The target is a DUF2147 domain-containing protein from Alphaproteobacteria.

Target sequence: MRHLSFCLAPLMVLNASPAYADSAHVGSEHIKGQWARDDGRSRVEISRCGDDWCAVNLWIKPGTKDEKAGDVLIMTLKPEGDKSLSGSAYDPQRKLTYSIRIKTGAEVMTTEGCFLGLFCRSVQWSRL

Starting binder: VDDFDDDSLDSEESEEEFQAIMEIFSREVLKYRRENRESGLSPEDIVVPILERLISRVKNPSIRRALRRFLKPILSFLNSPQLAFRRA

Backbone model:
Amino acid sequence: MRHLSFCLAPLMVLNASPAYADSAHVGSEHIKGQWARDDGRSRVEISRCGDDWCAVNLWIKPGTKDEKAGDVLIMTLKPEGDKSLSGSAYDPQRKLTYSIRIKTGAEVMTTEGCFLGLFCRSVQWSRL
Amino acid sequence: VDDFDDDSLDSEESEEEFQAIMEIFSREVLKYRRENRESGLSPEDIVVPILERLISRVKNPSIRRALRRFLKPILSFLNSPQLAFRRA
């Protein structure tokens, strides 16, 4: 008889998968909240939407074409490192998908979107 | 009848040529935007002339069509209000 003390097995038989999923999502919470674009043209709120993150326009500077309060960007993100997330962004208003990377400090968030791996844009945001 | 039988034969060769042109295209667009940030030019003012010039030098009609098909998505991305993140 091996000395397979089942100490870990009985204690580890709990539903670890659901608990781990919740813990992993806590690591991504640093992007949650309200952010102002560095050019002063928009404010967004980032919150969870199902298994994804949604950036919803709170306010858009008057006179901005093709951009409205309430418009949503849907981001499917995974941790990439400390305070970094990467994945894809879907713009349902334009049916356009592109890659996105987000790096967040305490007061500043940088987002980079790339289409076709060739056309990239990077923006800074300040926490509100 | 089409005179482009040779064009339909080399899909791998066509894909390599398409990719090379797209890389040139993206570099020229980004360079032009960087050099003209203060001018207020729209993405259309930059992208369309560069693409038309590159297309005019392409003999393979399949590559010309593919390049034109990407014009709208590229402009949509560069003009995207959510994450277009343009400039100041």
């Amino acid at each position: 008889m091996r000395h397979l003390s089942f100490c870990l097995a009985p204690l580890m038989v709990l539903n670890a998968s659901p608990a781990y999923a919740d813990s992993a999502h806590v690591g991504s919470e640093h992007i949650k909240g309200q952010w102002a674009r560095d050019d002063g043209r928009s404010r967004v709120e980032i919150s969870r939407c199902g298994d994804d993150w949604c950036a919803v326009n709170l306010w858009i500077k008057p006179g901005t074409k093709d951009e409205k309060a309430g418009d949503v960007l849907i981001m499917t993100l995974k941790p990439e490192g400390d305070k970094s997330l990467s994945g894809s962004a879907y713009d349902p208003q334009r049916k356009l998908t592109y890659s996105i990377r987000i790096k967040t400090g305490a007061e500043v968030m940088t987002t980079e979107g790339c289409f076709l791996g060739l056309f990239c844009r990077s923006v800074q945001w300040s926490r509100l | 009848v089409d005179d482009f039988d040779d064009d339909s034969l080399d899909s791998e060769e066509s894909e390599e040529e398409f990719q090379a042109i797209m890389e040139i295209f993206s570099r020229e667009v980004l360079k032009y935007r960087r050099e003209n940030r203060e001018s207020g030019l729209s993405p259309e003012d930059i992208v369309v002339p560069i693409l038309e010039r590159l297309i005019s030098r392409v003999k393979n009609p399949s590559i010309r069509r593919a390049l034109r098909r990407f014009l709208k998505p590229i402009l949509s991305f560069l003009n995207s209000p959510q994450l277009a993140f343009r400039r100041a």

All structures here are computer models, and the effects on binding are predicted from them rather than measured.

The first step combines R33W, P73M and Q82V, and predicted affinity is lower. In the starting binder, P73 rests on target F115, Q82 meets target L73, and R33 has no lasting contact. The mutant cannot be placed reliably on the target, so the cause stays open and the start remains the working design.

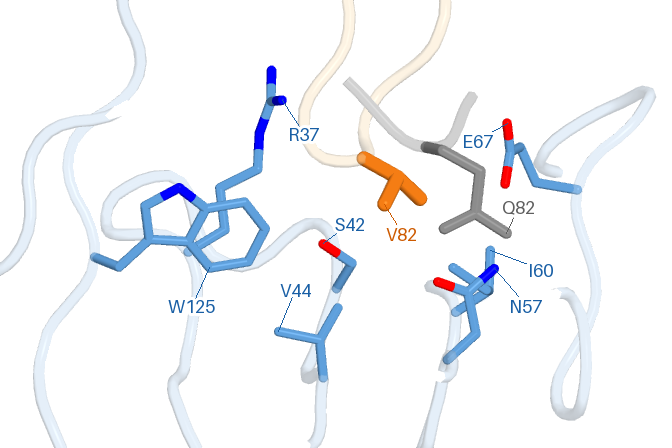
Q82V near target R37, N57 and E67, with the old side chain gray, the new one orange and target residues blue. Only one of the repeated predictions is pictured each time, with dashes for its possible hydrogen bonds; the discussion ignores those that don't recur across predictions.

With D5A and D6E, predicted binding is essentially unchanged. Both are loop positions near the binder's N-terminus, and neither holds a target contact before or after. They are not kept.

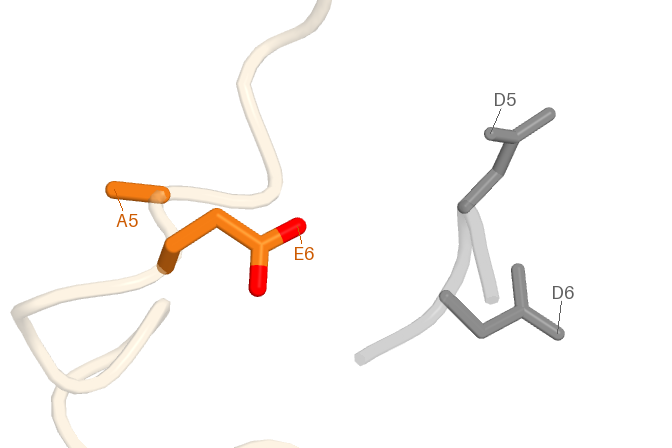
D5A and D6E, with the old binder overlaid on the new pose and no target residue close enough to draw.

E23D, F25L and I74M together score far below the working design. E23 only grazes target L118, but F25 in helix 1 leans on target F119, and I74 in helix 3 covers target F115, L116 and F119. Reshaping two hydrophobic contacts at once may be the problem, though the mutant gives no dependable pose to check.

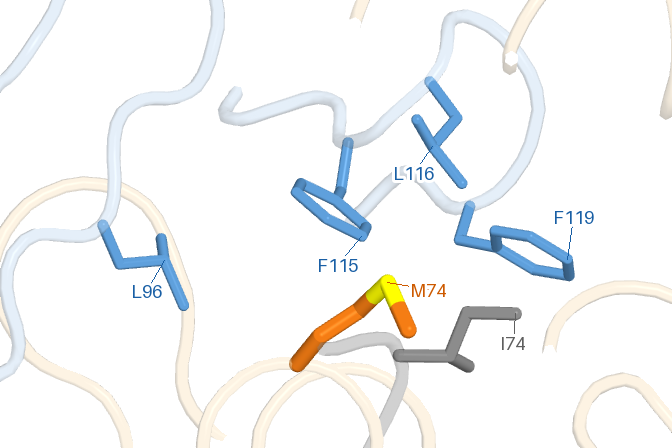
I74M beside target L96, F115, L116 and F119.

Next come S26V, L30M and S80T, for which predicted affinity is much lower. S26 sits against target L118 and F119, L30 brushes target L118, and S80 lies at the edge of target D91, R94 and Y98. The mutant's placement is again uncertain, so contacts cannot explain the drop.

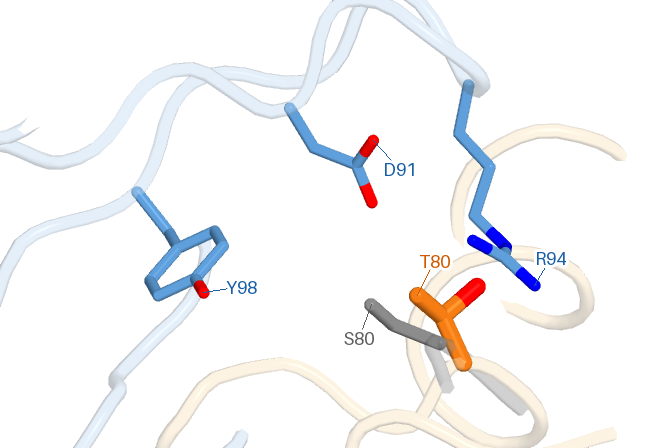
S80T near target D91, R94 and Y98.

P43D, P73K and F85G make predicted binding much stronger. P43 in helix 2 had no stable contact, whereas D43 touches target F119 and forms a salt bridge with target R121. K73 keeps proline's contact with target F115, adds L96 and hydrogen-bonds to the K95 backbone, as suits a long chain with a polar tip. G85 gives up most of the phenylalanine's contact with target R121, perhaps leaving it free for D43. The credit cannot be divided, and all three enter the working design.

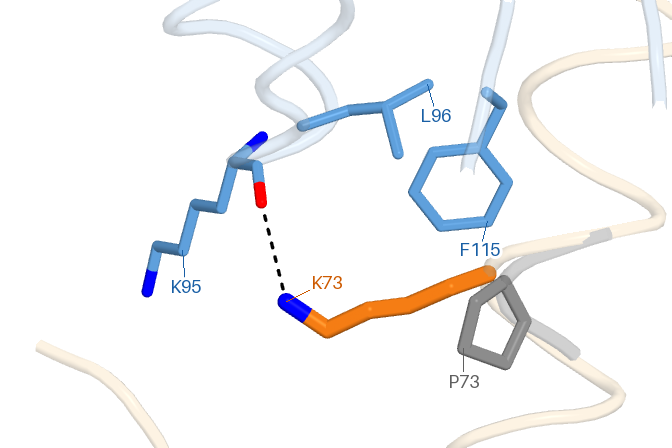
P73K with target K95, L96 and F115.

Q82M with A84S, both in the binder's tail, scores below the working design. Q82 had hydrogen-bonded to target R37 and E67. In a shifted pose, M82 enters a largely hydrophobic pocket including target I46, L73 and W125, while S84 leaves target G113 and takes over the polar partners. Binder L83, already in that pocket, loses contacts, so the methionine probably just competes with its neighbor.

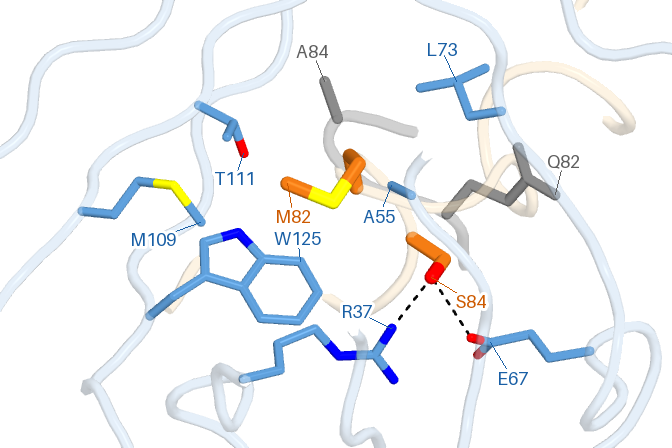
Q82M and A84S among target R37, E67, L73, T111 and W125.

For V29Q, P81G and R86V, predicted affinity is far lower. Q29 largely loses valine's hold on target L118 and F119, and binder L30 and R33 also let go of L118. G81 gains backbone hydrogen bonds but loses proline's packing on target T64 and E67. V86 removes a like-charge pairing with target R41, along with the packing there. Lost nonpolar contact plausibly outweighs the gains.

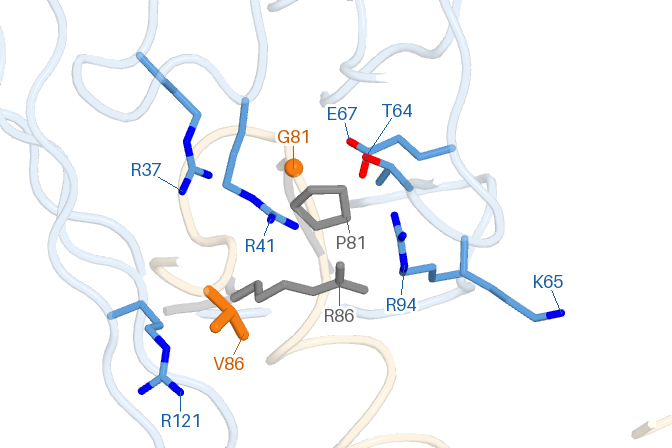
P81G and R86V near target R37, R41, T64 and E67.

S80G, P81V and L83M give stronger predicted binding. Position 80 makes only glancing contact either way. V81 nestles against target R37, R41, S42 and I60, with backbone hydrogen bonds to S42 and E67; unlike proline, it has a backbone NH to offer. M83 stays in the pocket, trading target I100 for I46 and keeping the backbone bond to T111. The tail may simply fit better, and all three are carried forward.

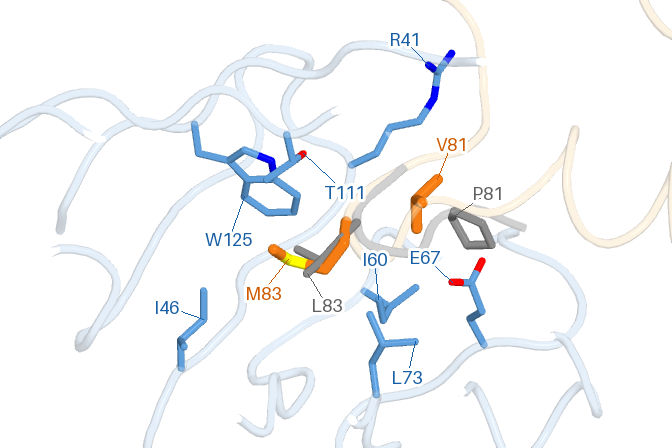
L83M and P81V with target R41, I46, I60, L73 and W125.

With I74M and R87Q, predicted affinity is lower. Q87 replaces a likely repulsion from target R121 with packing, and hydrogen-bonds to the target S122 backbone. However, M74 no longer reaches target L116, and binder K73 slips off target F115. That makes the methionine the likelier cost.

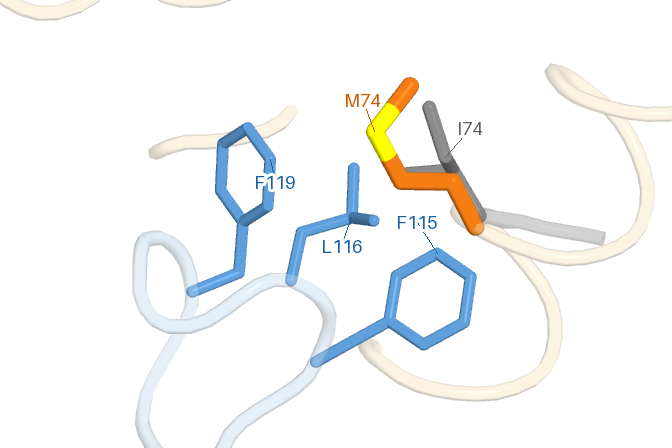
I74M against target F115, L116 and F119.

I74A, S76I and V81P leave predicted binding far weaker. Of isoleucine's three target partners, the small A74 keeps only F115. I76 lies against target R94 but loses the backbone hydrogen bond to it. P81 gives up valine's contacts and backbone bonds and just rests on target E67. Each loss could contribute.

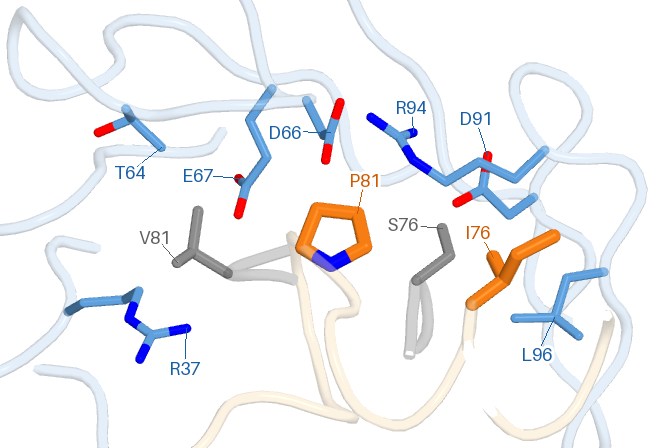
V81P and S76I near target R37, E67 and R94.

The combination I74V, F77Y and M83K scores far below the working design. The pose shifts, and V74 falls short of target L116. Y77 keeps much of the aromatic packing and adds hydrogen bonds to the backbone of target G113 and F119. K83 abandons the pocket altogether, probably because a charge is costly to bury there, so tyrosine itself cannot be judged.

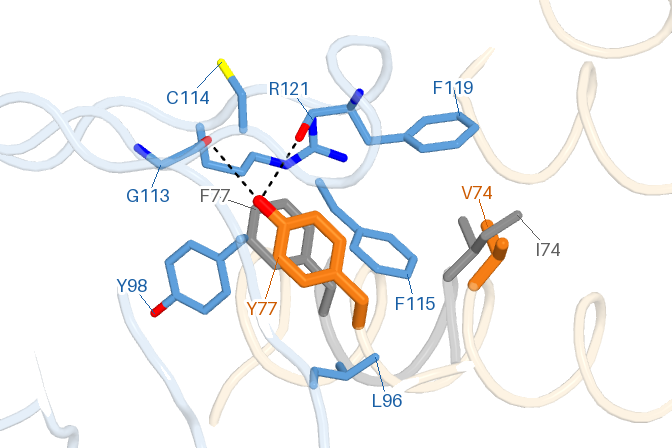
F77Y and I74V among target Y98, G113, F115 and F119.

Predicted affinity is higher with M22Q and R87E, and both join the working design. Position 22 is now off the interface with either residue. R87 sat close to the equally positive target R121, and E87 packs against it instead. Relieving that repulsion is a reasonable explanation, although no salt bridge appears.

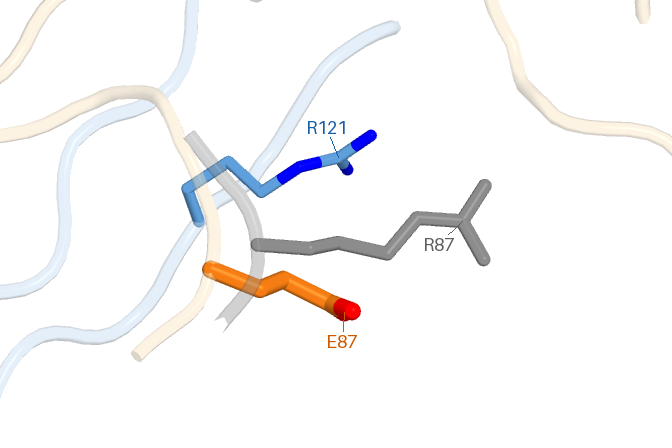
R87E next to target R121.

L78M plus Q82Y gives weaker predicted binding. L78, in helix 3, lay on target F119, and M78 turns to target R121. Y82 still touches target L73 but loses glutamine's hydrogen bond to N57 and its backbone bond to E67. Either loss could be responsible.

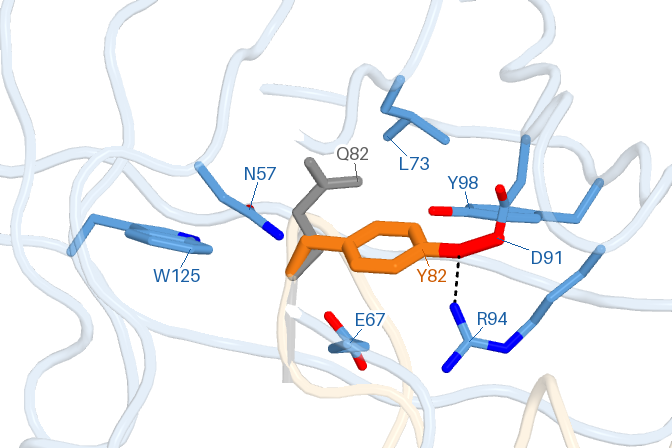
Q82Y with target N57, E67 and L73.

V29K, L30V and V81A score far below the working design. K29 loses a light touch on target F119, V30 no longer reaches target L118, and binder F25 and R33 lose contacts with those same two residues. A81 leaves valine's site and backbone bonds for target Y98. Both helix 1 and the tail appear to loosen.

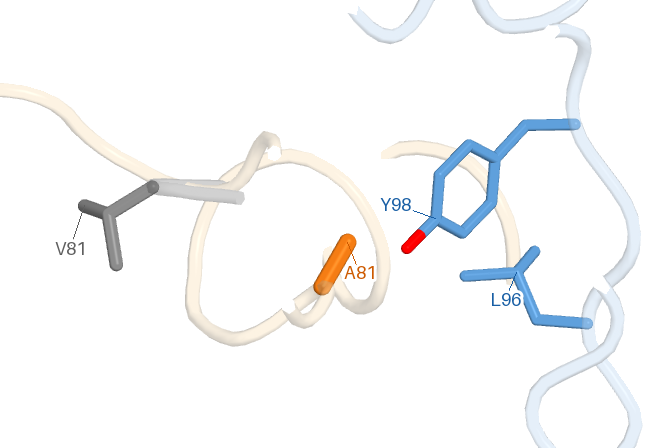
V81A near target L96 and Y98, with the old binder overlaid on the new pose.

With I55R, F70L and A88Q, predicted binding is stronger, and the three are kept. Position 55 in helix 2 stays away from the target, L70 meets target L116 as phenylalanine did, and Q88 has less contact with target D39 than alanine had. Binder F25 picks up target L118, but the contacts do not clearly account for the gain.

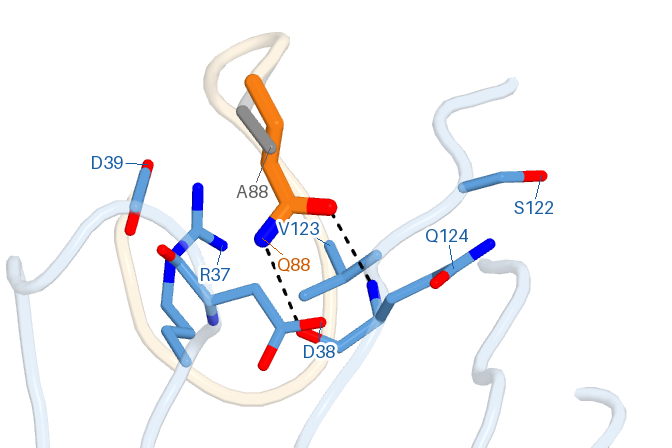
A88Q near target R37, D39 and V123.

D43Y, I74T and S76T make predicted affinity much lower. Y43 still touches target F119 but cannot form the salt bridge with R121. The smaller, polar T74 loses target L116, and T76 loses the backbone hydrogen bond to target R94. These losses likely add up, and none of the mutations is kept.

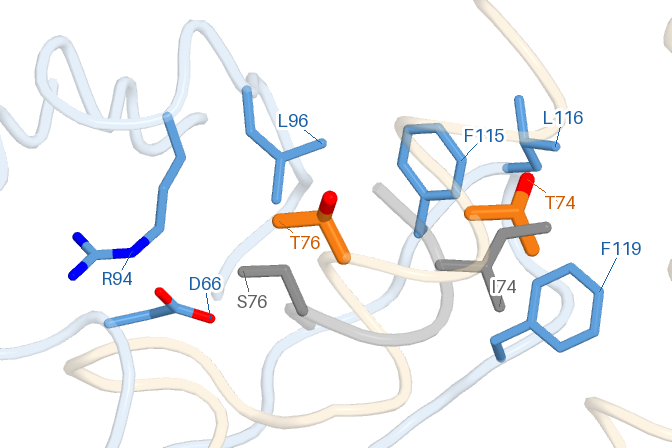
I74T and S76T with target R94, F115, L116 and F119.

The best design scores far above the start, with a confidently modelled interface. It carries M22Q, P43D, I55R, F70L, P73K, S80G, P81V, L83M, F85G, R87E and A88Q.

Final binder: VDDFDDDSLDSEESEEEFQAIQEIFSREVLKYRRENRESGLSDEDIVVPILERLRSRVKNPSIRRALRRLLKKILSFLNGVQMAGREQ

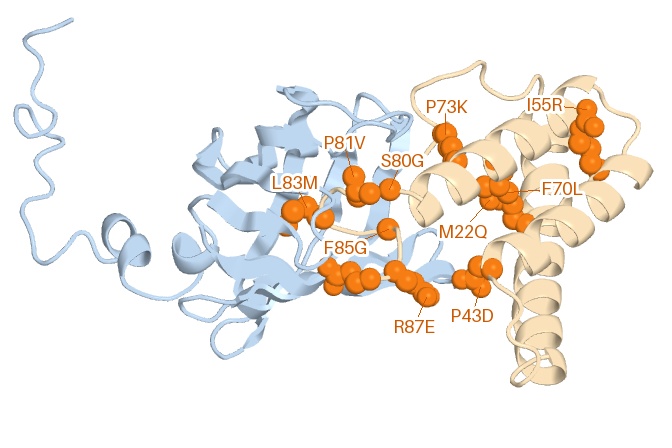
The final complex, with the target pale blue, the binder pale orange and changed side chains as orange spheres.

The predictions favor a binder that covers two hydrophobic areas, though no mutation was tested alone. Target F115, L116, L118 and F119 are best met by nonpolar side chains at binder positions 25, 29, 30, 70, 74, 77 and 78. Isoleucine is preferred at 74, where every replacement with a reliable pose loses L116. The pocket around target I46, L73 and W125 suits methionine or leucine at binder 83, preceded by valine at 81 and a hydrogen-bonding glutamine at 82.

Around these areas, the models favor acidic residues at binder 43 and 87 facing target R121, lysine at 73 reaching the target K95 backbone, and serine at 76 beside target R94. They disfavor a charge at 83, polar residues at 29, hydrophobic or aromatic replacements at 82, and trimming the side chains at 30, 74 or 81.